The target was subunit Rpo7 of the DNA-directed RNA polymerase from the TACK group of archaea. The site was a surface built mostly of strands, with neighbouring loop and helix residues, and the binder was a three-helix miniprotein of 65 residues.

Target sequence: MFYRYRVVDIVNIKPKMFREDLQEAAWRQLRDKYVGLPHKDLGYVIMISRPKVDTFGKIIAEDGSSNHKAEFYVYSFKPVKGEVLEGTVVEIQNFGVFIRIAGADALAHKSVLMDDVVDINRVEKMVIGRKSRRILRVGDVVRGRVVDVALPKKNSLMKIALYMKSPYLGKIEWIMDNIYGQKVEAGGEEK

Starting binder sequence: QPLLPKEEYAKIIASGKLSEEEVKQATLLEVKRQMLVIAASDLSDEQKEYFLQNASKFAEDMKNE

Predicted structure:
């Protein structure tokens, strides 16, 4: 889901930047450091607030730079195991599909796309259920449950595993058909 | 009902072409969309309340940014 964090960090100001406004230089550096990047503890960082920057810096003897404490808010997307999210199919592979959710890509394995055995056609960029004849294509909007999240290590992508095999999950048209459509009694429970 | 761009939400944010206000408004729309998804899901009422309350607080905090 979406979260706000209070973060304290150190901004290093090089001598060539000393003539710049401290608050603006720090804000630019913190945006470059955090925004649009995955973070192991914060998730996917969307934006930060304007930082409160300590005007008293500590000089670094090695290069004459100055370290300043900064306090700010981070606004992030951090998927949580068990939640339900909506995204768009962006890629189809023989092992599953990639789904874009709030700027991050998730994987749904072919075995959890629907309650059916699927055939994947990479040339036509589609997935077909053998019994149901349900079709999934690139560009389709889908809902999935988060079953696993591997938060990024430095310079790695967040890995999200989705589950779509339930009456309230999958392609939007399937969900509408399952809940409000003509499909009635499957001889018991559907999962 | 606004159509979301084909472009990745994160790509839009990282492009540097959007103003801070545009990023904020796009994010608020995305939060609202995911809140509707949670509400329509088969999650328990307790799980829905937890996620919806967190999302609502995020949206409120971001509006005031």
């Amino acid at each position: 889901m979406f979260y706000r964090y209070r973060v304290v960090d150190i901004v290093n100001i090089k001598p060539k930047m000393f003539r710049e406004d401290l608050q603006e230089a720090a804000w630019r550096q913190l945006r470059d450091k955090y925004v649009g990047l995955p973070h192991k503890d914060l998730g996917y960082v969307i934006m930060i607030s304007r930082p409160k920057v300590d005007t008293f810096g500590k000089i670094i003897a090695e290069d004459g730079s100055s370290n300043h404490k900064a306090e700010f808010y981070v606004y992030s997307f951090k998927p949580v195991k068990g939640e339900v999210l909506e995204g768009t199919v962006v890629e189809i592979q023989n092992f599953g599909v990639f789904i874009r959710i709030a700027g991050a890509d998730a994987l749904a394995h072919k075995s959890v796309l629907m309650d059916d055995v699927v055939d994947i056609n990479r040339v036509e960029k589609m997935v077909i259920g053998r019994k149901s004849r349900r079709i999934l294509r690139v560009g389709d909007v889908v809902r999935g449950r988060v079953v696993d999240v591997a938060l990024p290590k430095k310079n790695s992508l967040m890995k999200i595993a989705l589950y779509m095999k339930s009456p309230y999950l999958g392609k939007i048209e399937w969900i509408m058909d399952n809940i409000y459509g003509q499909k009635v009694e499957a001889g018991g429970e559907e999962k | 009902q606004p159509l979301l761009p084909k472009e990745e939400y994160a790509k839009i944010i990282a492009s540097g072409k959007l103003s801070e206000e545009e990023v904020k408004q796009a994010t608020l729309l995305e939060v609202k969309r995911q809140m509707l998804v949670i509400a329509a899901s088969d999650l328990s009422d307790e799980q829905k309340e937890y996620f919806l309350q967190n999302a609502s607080k995020f949206a409120e905090d971001m509006k005031n940014e």

All structures and effects were obtained by computation, not by experiment. Each mutant was made from the running best, initially the starting binder, and compared with it. All replacements were in the binder.

Leucine 36 to glutamine with methionine 62 to valine: predicted binding improved over the running best. Val62, in helix 3, lay against target Met47 and Tyr75 as methionine had, so a shorter hydrophobic side chain apparently sufficed. Position 36 had no stable target contact in either form. Binder Gln34 moved its hydrogen bond from the backbone of target Glu86 to that of Val84. Both replacements were kept, their separate contributions unresolved.

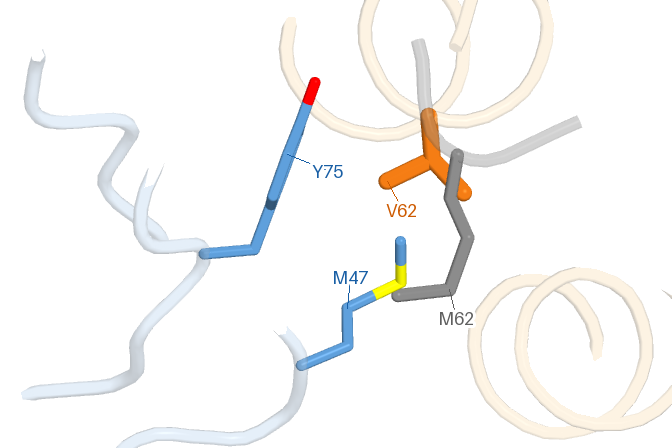
Methionine 62 to valine beside target Met47 and Tyr75, with the old side chain gray, the new one orange and target residues blue. Here and below, any dashes link polar atoms that lie close in one sampled model; the description keeps to bonds found in a majority of the models.

The mutant assessed next carried valine 31 to aspartate and valine 62 to tyrosine, and its predicted binding was far weaker than that of the running best. No reliable pose was obtained. Val31 had rested on target Phe2, and Val62 on target Met47 and Tyr75. Burying a charge at the first site or crowding the second could have been responsible.

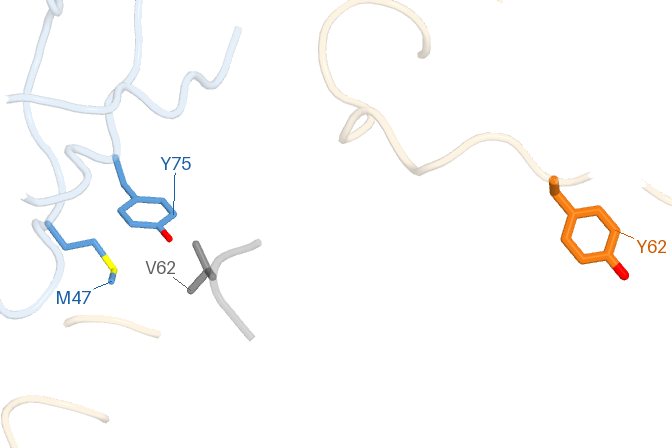
Valine 62 to tyrosine, superimposed on the earlier pose, with target Met47 and Tyr75.

Computed for glutamate 20 to arginine with leucine 43 to phenylalanine: much weaker binding to the target. Glu20 had formed a salt bridge with target Arg50, whereas Arg20 only grazed that residue and Trp27. Phe43, in a loop, retained target Val84 and added Glu83. The charge reversal was a plausible cause, although the larger ring could have contributed.

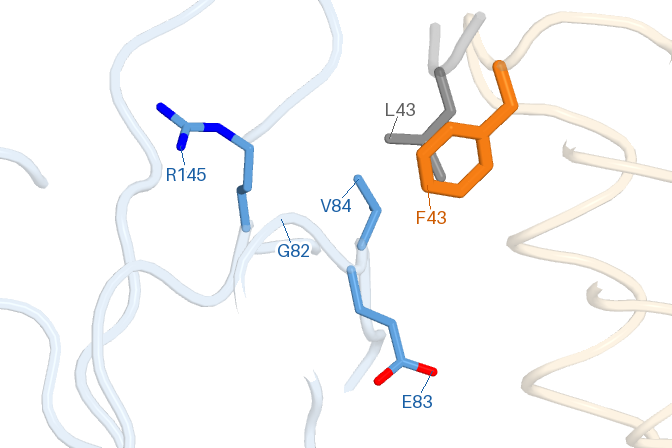
Leucine 43 to phenylalanine near target Glu83, Val84 and Arg145.

Alanine 14 to asparagine with threonine 27 to methionine, when compared with the running best, produced much looser predicted binding. Neither residue at position 14 engaged the target consistently. Met27, in helix 2, kept threonine's contacts with target Ile46 and Met47 and reached Tyr75, while binder Gln34 lost its hydrogen bond. The longer side chain may have displaced the helix.

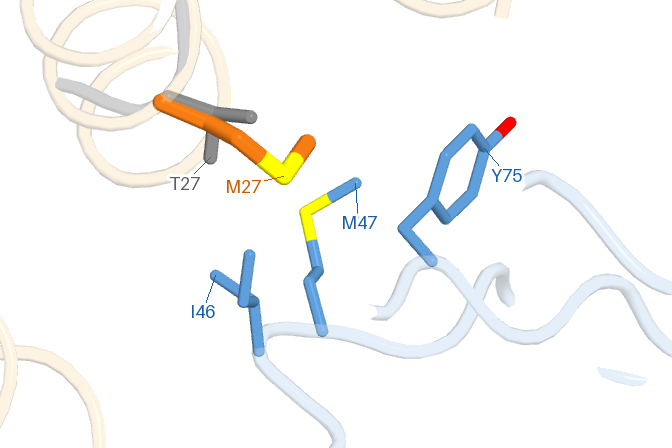
Threonine 27 to methionine with target Ile46, Met47 and Tyr75.

Glutamate 20 to tryptophan with phenylalanine 58 to valine: modelled binding deteriorated versus the running best. Trp20 exchanged the salt bridge to target Arg50 for packing against Trp27 and Ser49. In helix 3, Phe58 had spanned target Phe2, Tyr3 and Tyr75, but Val58 reached only Phe2, suggesting that valine was too small for this aromatic patch.

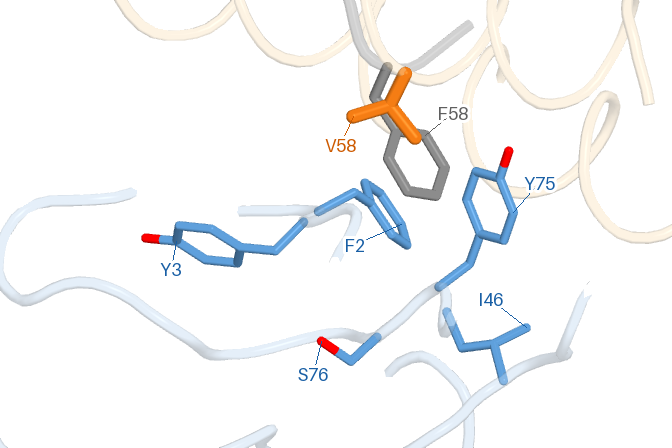
Phenylalanine 58 to valine with target Phe2, Tyr3 and Tyr75.

For the mutant combining threonine 27 to isoleucine and phenylalanine 58 to leucine, predicted binding was far weaker than that of the running best. Ile27 stayed on target Met47 but traded Ile46 for Tyr75, and Leu58 kept target Phe2 and Tyr75 but traded Tyr3 for Arg4. The binder also lost the Glu20 salt bridge and the hydrogen bonds from Gln34 and Asn54 to the target backbone, which suggested a shift across the interface.

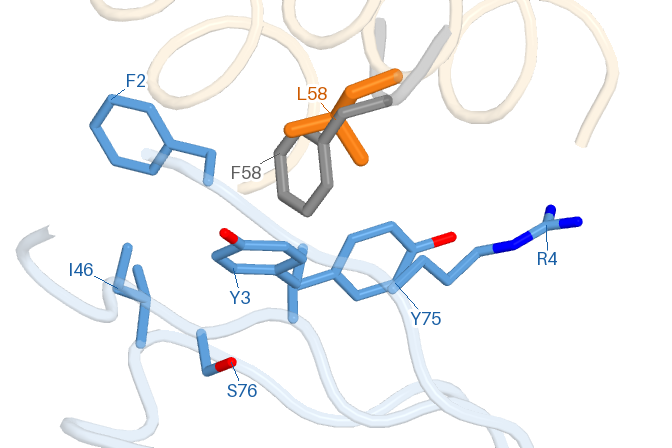
Phenylalanine 58 to leucine with target Phe2, Tyr3, Arg4 and Tyr75.

Computed for phenylalanine 51 to tyrosine with glutamate 65 to glutamine: much weaker binding. Tyr51 still touched target Met1 and Glu83, and the terminal Gln65 still met target Ser49 and hydrogen-bonded to Tyr75. Binder Gln34 switched its hydrogen bond back to target Glu86, and binder Ala55 left target Phe2. These modest rearrangements did not explain the size of the loss.

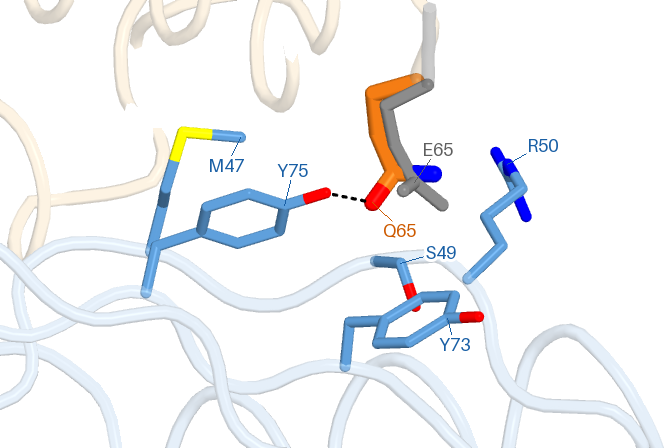
Glutamate 65 to glutamine near target Ser49, Arg50 and Tyr75.

Lysine 6 to threonine with phenylalanine 58 to glutamine produced far looser predicted binding than the running best. The binder could not be placed with confidence. Lys6 had made no lasting contact, so the likelier cause was a polar amide in place of the ring that had covered target Phe2, Tyr3 and Tyr75.

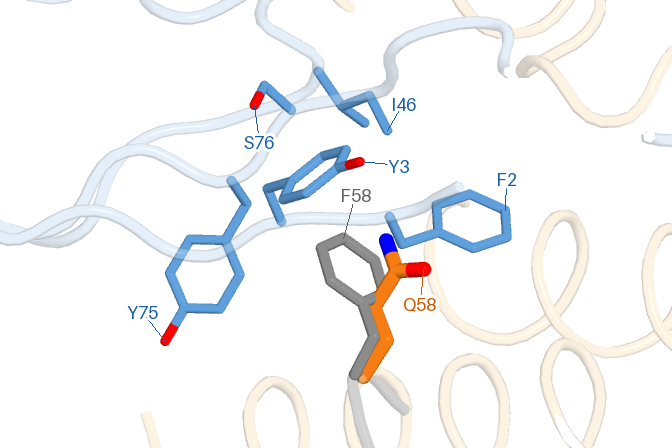
Phenylalanine 58 to glutamine, superimposed on the earlier pose, with target Phe2, Tyr3 and Tyr75.

Glutamine 34 to serine with phenylalanine 58 to asparagine: predicted binding deteriorated sharply versus the running best. The pose was again uncertain. Gln34 had lain against target Phe2 and bonded to the Val84 backbone, a distance serine probably could not span. Asparagine, small and polar, would also be a poor partner for the aromatic patch.

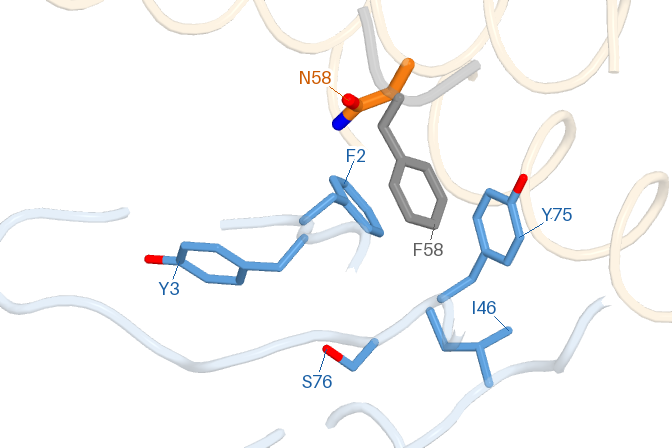
Phenylalanine 58 to asparagine, overlaid on the earlier pose, with target Phe2, Tyr3 and Tyr75.

Proline 2 to arginine, glutamate 8 to glutamine and threonine 27 to glutamine were assessed together, and computed binding was far weaker than that of the running best. No dependable model of the complex emerged. Of the three original residues, only Thr27 had steadily touched the target, at Ile46 and Met47, a hydrophobic pair likely to accommodate a long polar side chain poorly.

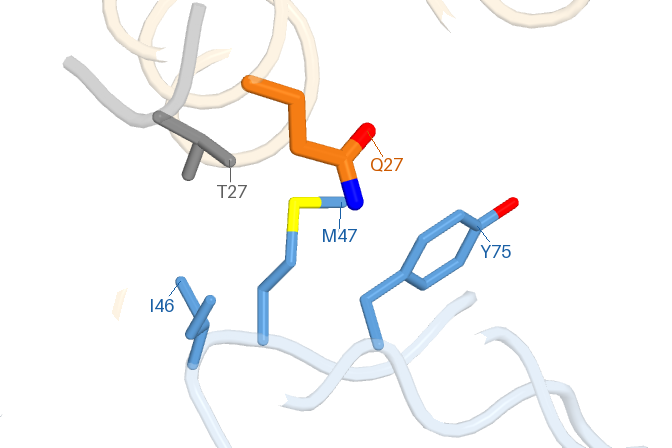
Threonine 27 to glutamine, overlaid on the earlier pose, with target Ile46, Met47 and Tyr75.

Computed for lysine 6 to methionine with phenylalanine 58 to leucine: tighter binding to the target. Where lysine had found no regular partner, Met6 in the N-terminal loop settled against target Tyr44, Ile46, Phe77 and Ala102, and binder Glu7 gained a hydrogen bond to the backbone of that alanine. Leu58 held target Phe2 and Tyr75 but gave up Tyr3. Covering another hydrophobic patch may have outweighed that loss. Both replacements were carried forward.

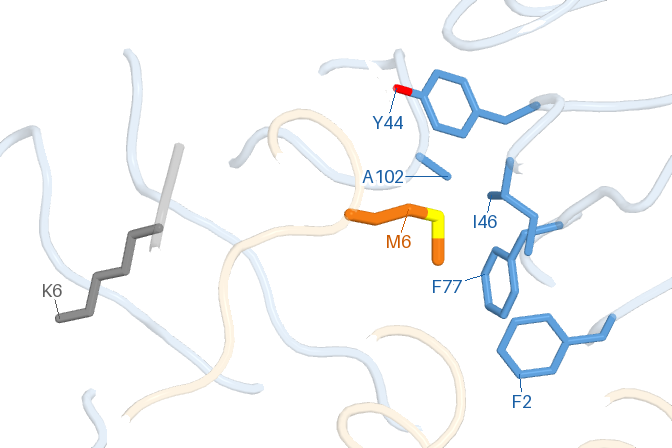
Lysine 6 to methionine, the old binder superimposed on the new pose, with target Tyr44, Ile46, Phe77 and Ala102.

Glutamate 7 to phenylalanine, phenylalanine 51 to histidine and leucine 58 to phenylalanine, when compared with the running best, produced tighter predicted binding. Glu7 had touched target Arg100 and bonded to the backbone of Ala102 and Gly103. Phe7 instead covered target Tyr44, Ile46, Phe77 and Ala102, largely supplanting binder Met6, and made a backbone hydrogen bond with Tyr44. His51 kept target Met1 and Glu83 but not Val80, while Phe58 regained target Tyr3. Rings probably suited both patches, although no replacement was tested alone. This mutant became the running best.

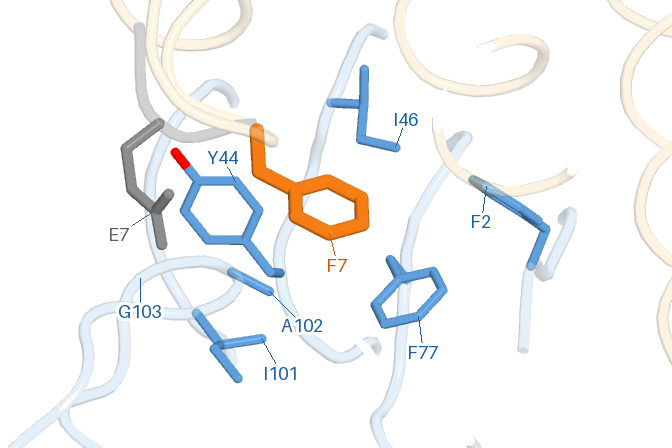
Glutamate 7 to phenylalanine with target Tyr44, Ile46, Phe77 and Ala102.

Tyrosine 50 to glutamate with histidine 51 to leucine: predicted binding deteriorated versus the running best. Tyr50 had leaned on target Met1, and Glu50 made no persistent contact. Leu51 preserved histidine's contacts with target Met1 and Glu83, so reduced cover of the methionine by position 50 was the simplest interpretation.

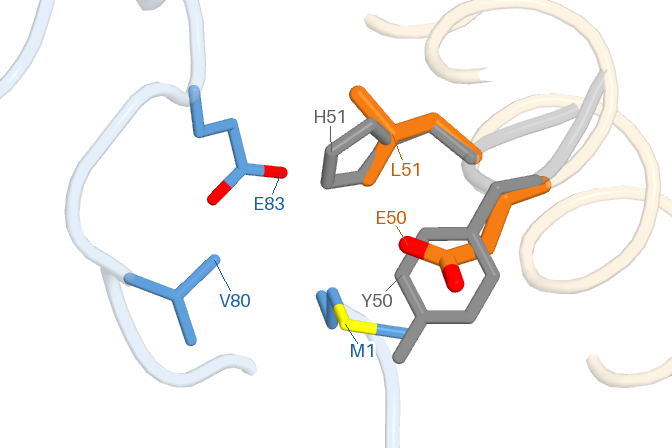
Histidine 51 to leucine and tyrosine 50 to glutamate with target Met1, Val80 and Glu83.

The next mutant combined methionine 6 to phenylalanine, threonine 27 to isoleucine and glutamate 65 to glutamine, and its modelled binding was far weaker than that of the running best. Met6 had only brushed target Glu86, whereas Phe6 reached target Phe2 and Ile46. Ile27 kept the same partners, and Gln65 added target Met47 and Ser49 while still bonding to Tyr75. The contacts did not account for the result, although the latter two replacements had each appeared in an earlier unfavourable mutant.

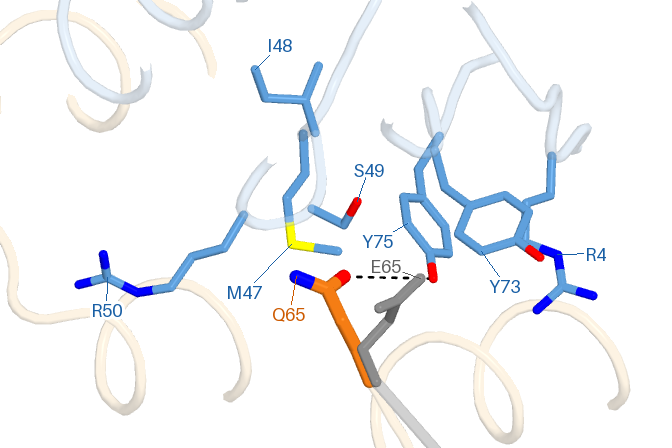
Glutamate 65 to glutamine with target Arg4, Met47, Ser49 and Tyr75.

Computed for isoleucine 13 to valine, threonine 27 to isoleucine and tyrosine 50 to tryptophan: weaker binding. Each kept its target partners, namely Val35 for position 13, Ile46 and Met47 for position 27, and Met1 for position 50. However, binder Ala14 parted from target Val35 and binder Val23 from target Met47, so the altered side-chain sizes may have disturbed the seating of helices 1 and 2.

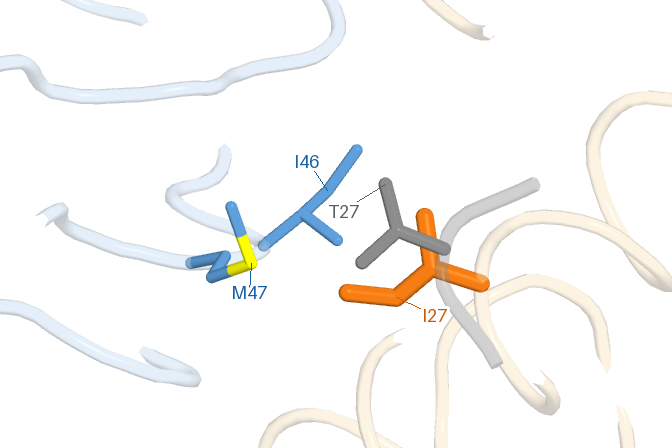
Threonine 27 to isoleucine with target Ile46 and Met47.

Methionine 6 to histidine with glutamine 34 to alanine, when compared with the running best, produced much looser predicted binding. His6 lost methionine's marginal contact. Ala34 still touched target Phe2, but its methyl group could not hydrogen-bond to the Val84 backbone, and binder Phe7 withdrew from target Phe77 and Ala102. Either the missing bond or a disturbed loop could have been responsible.

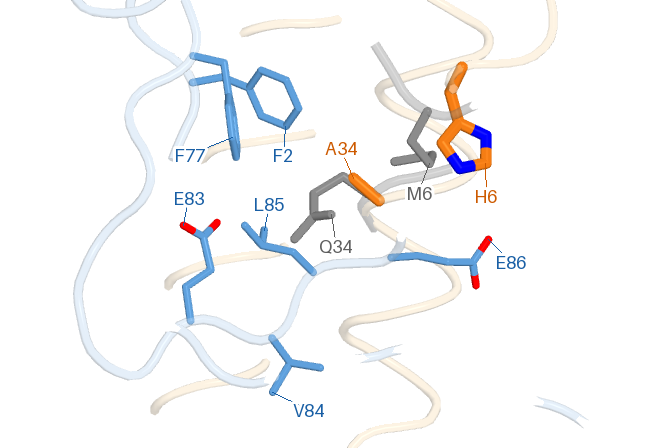
Glutamine 34 to alanine and methionine 6 to histidine with target Phe2, Phe77, Val84 and Glu86.

Lysine 11 to alanine, serine 15 to tyrosine and aspartate 42 to asparagine: predicted binding deteriorated greatly versus the running best. Ala11 removed a positive charge near target Arg100 and met Tyr44 and Ile46. Unlike serine, Tyr15 engaged the target, at Trp27, Arg31, Val35, Met47 and the Ile48 backbone. Asn42 stayed on target Tyr168 and added a hydrogen bond to Arg145. These gains left the outcome unexplained, though lost contacts at binder Ala10, Ala14 and Val23 suggested that close packing nearby had suffered.

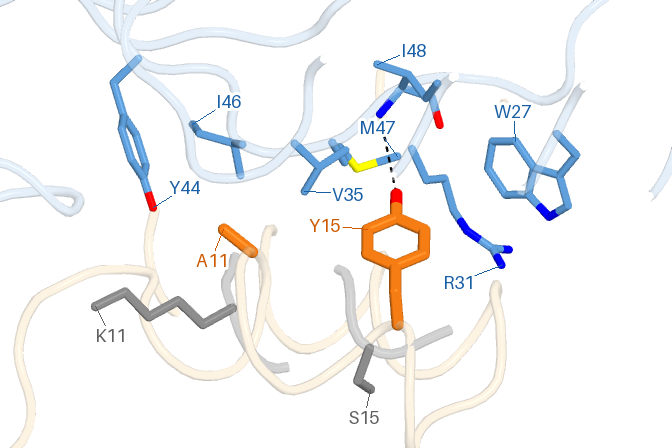
Serine 15 to tyrosine and lysine 11 to alanine with target Trp27, Arg31, Val35, Tyr44, Ile46 and Met47.

The best design overall was the mutant that introduced Phe7. It differed from the start by lysine 6 to methionine, glutamate 7 to phenylalanine, leucine 36 to glutamine, phenylalanine 51 to histidine and methionine 62 to valine. Its predicted binding was far stronger than that of the starting binder, and its interface was modelled with confidence.

Final binder sequence: QPLLPMFEYAKIIASGKLSEEEVKQATLLEVKRQMQVIAASDLSDEQKEYHLQNASKFAEDVKNE

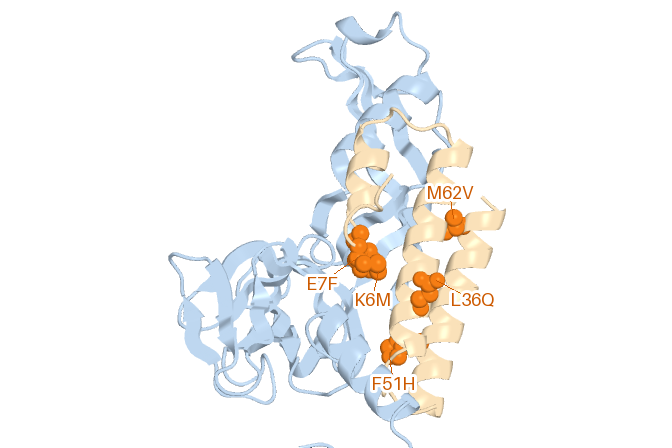
The whole final complex, with the target pale blue, the binder pale orange and side chains that differ from the start as orange spheres.

Taken together, the predictions favoured hydrophobic cover of two target patches, although every mutant carried several replacements and individual roles remained inferences. Target Phe2, Tyr3 and Tyr75 were best served by phenylalanine at binder position 58, with leucine tolerated in one background. Target Tyr44, Ile46, Phe77 and Ala102 favoured a large nonpolar side chain from the binder's N-terminal loop, either Met6 or, in the best design, Phe7. Around these, the favoured binder placed compact Thr27, Val31 and Val62 against target Ile46, Met47, Phe2 and Tyr75, and the rings of Tyr50 and His51 against target Met1. Its polar contacts included Gln34 to the backbone of target Val84, Glu20 to target Arg50, and Glu65 to target Tyr75.

The predictions disfavoured mutants with a small or polar residue at binder position 58, a residue larger than threonine at 27, a shortened side chain at 34, or loss of the carboxylate at 20 or 65. The same held for a charge at 31 combined with a bulky ring at 62. Additional contacts alone did not ensure stronger predicted binding, particularly where existing packing was lost.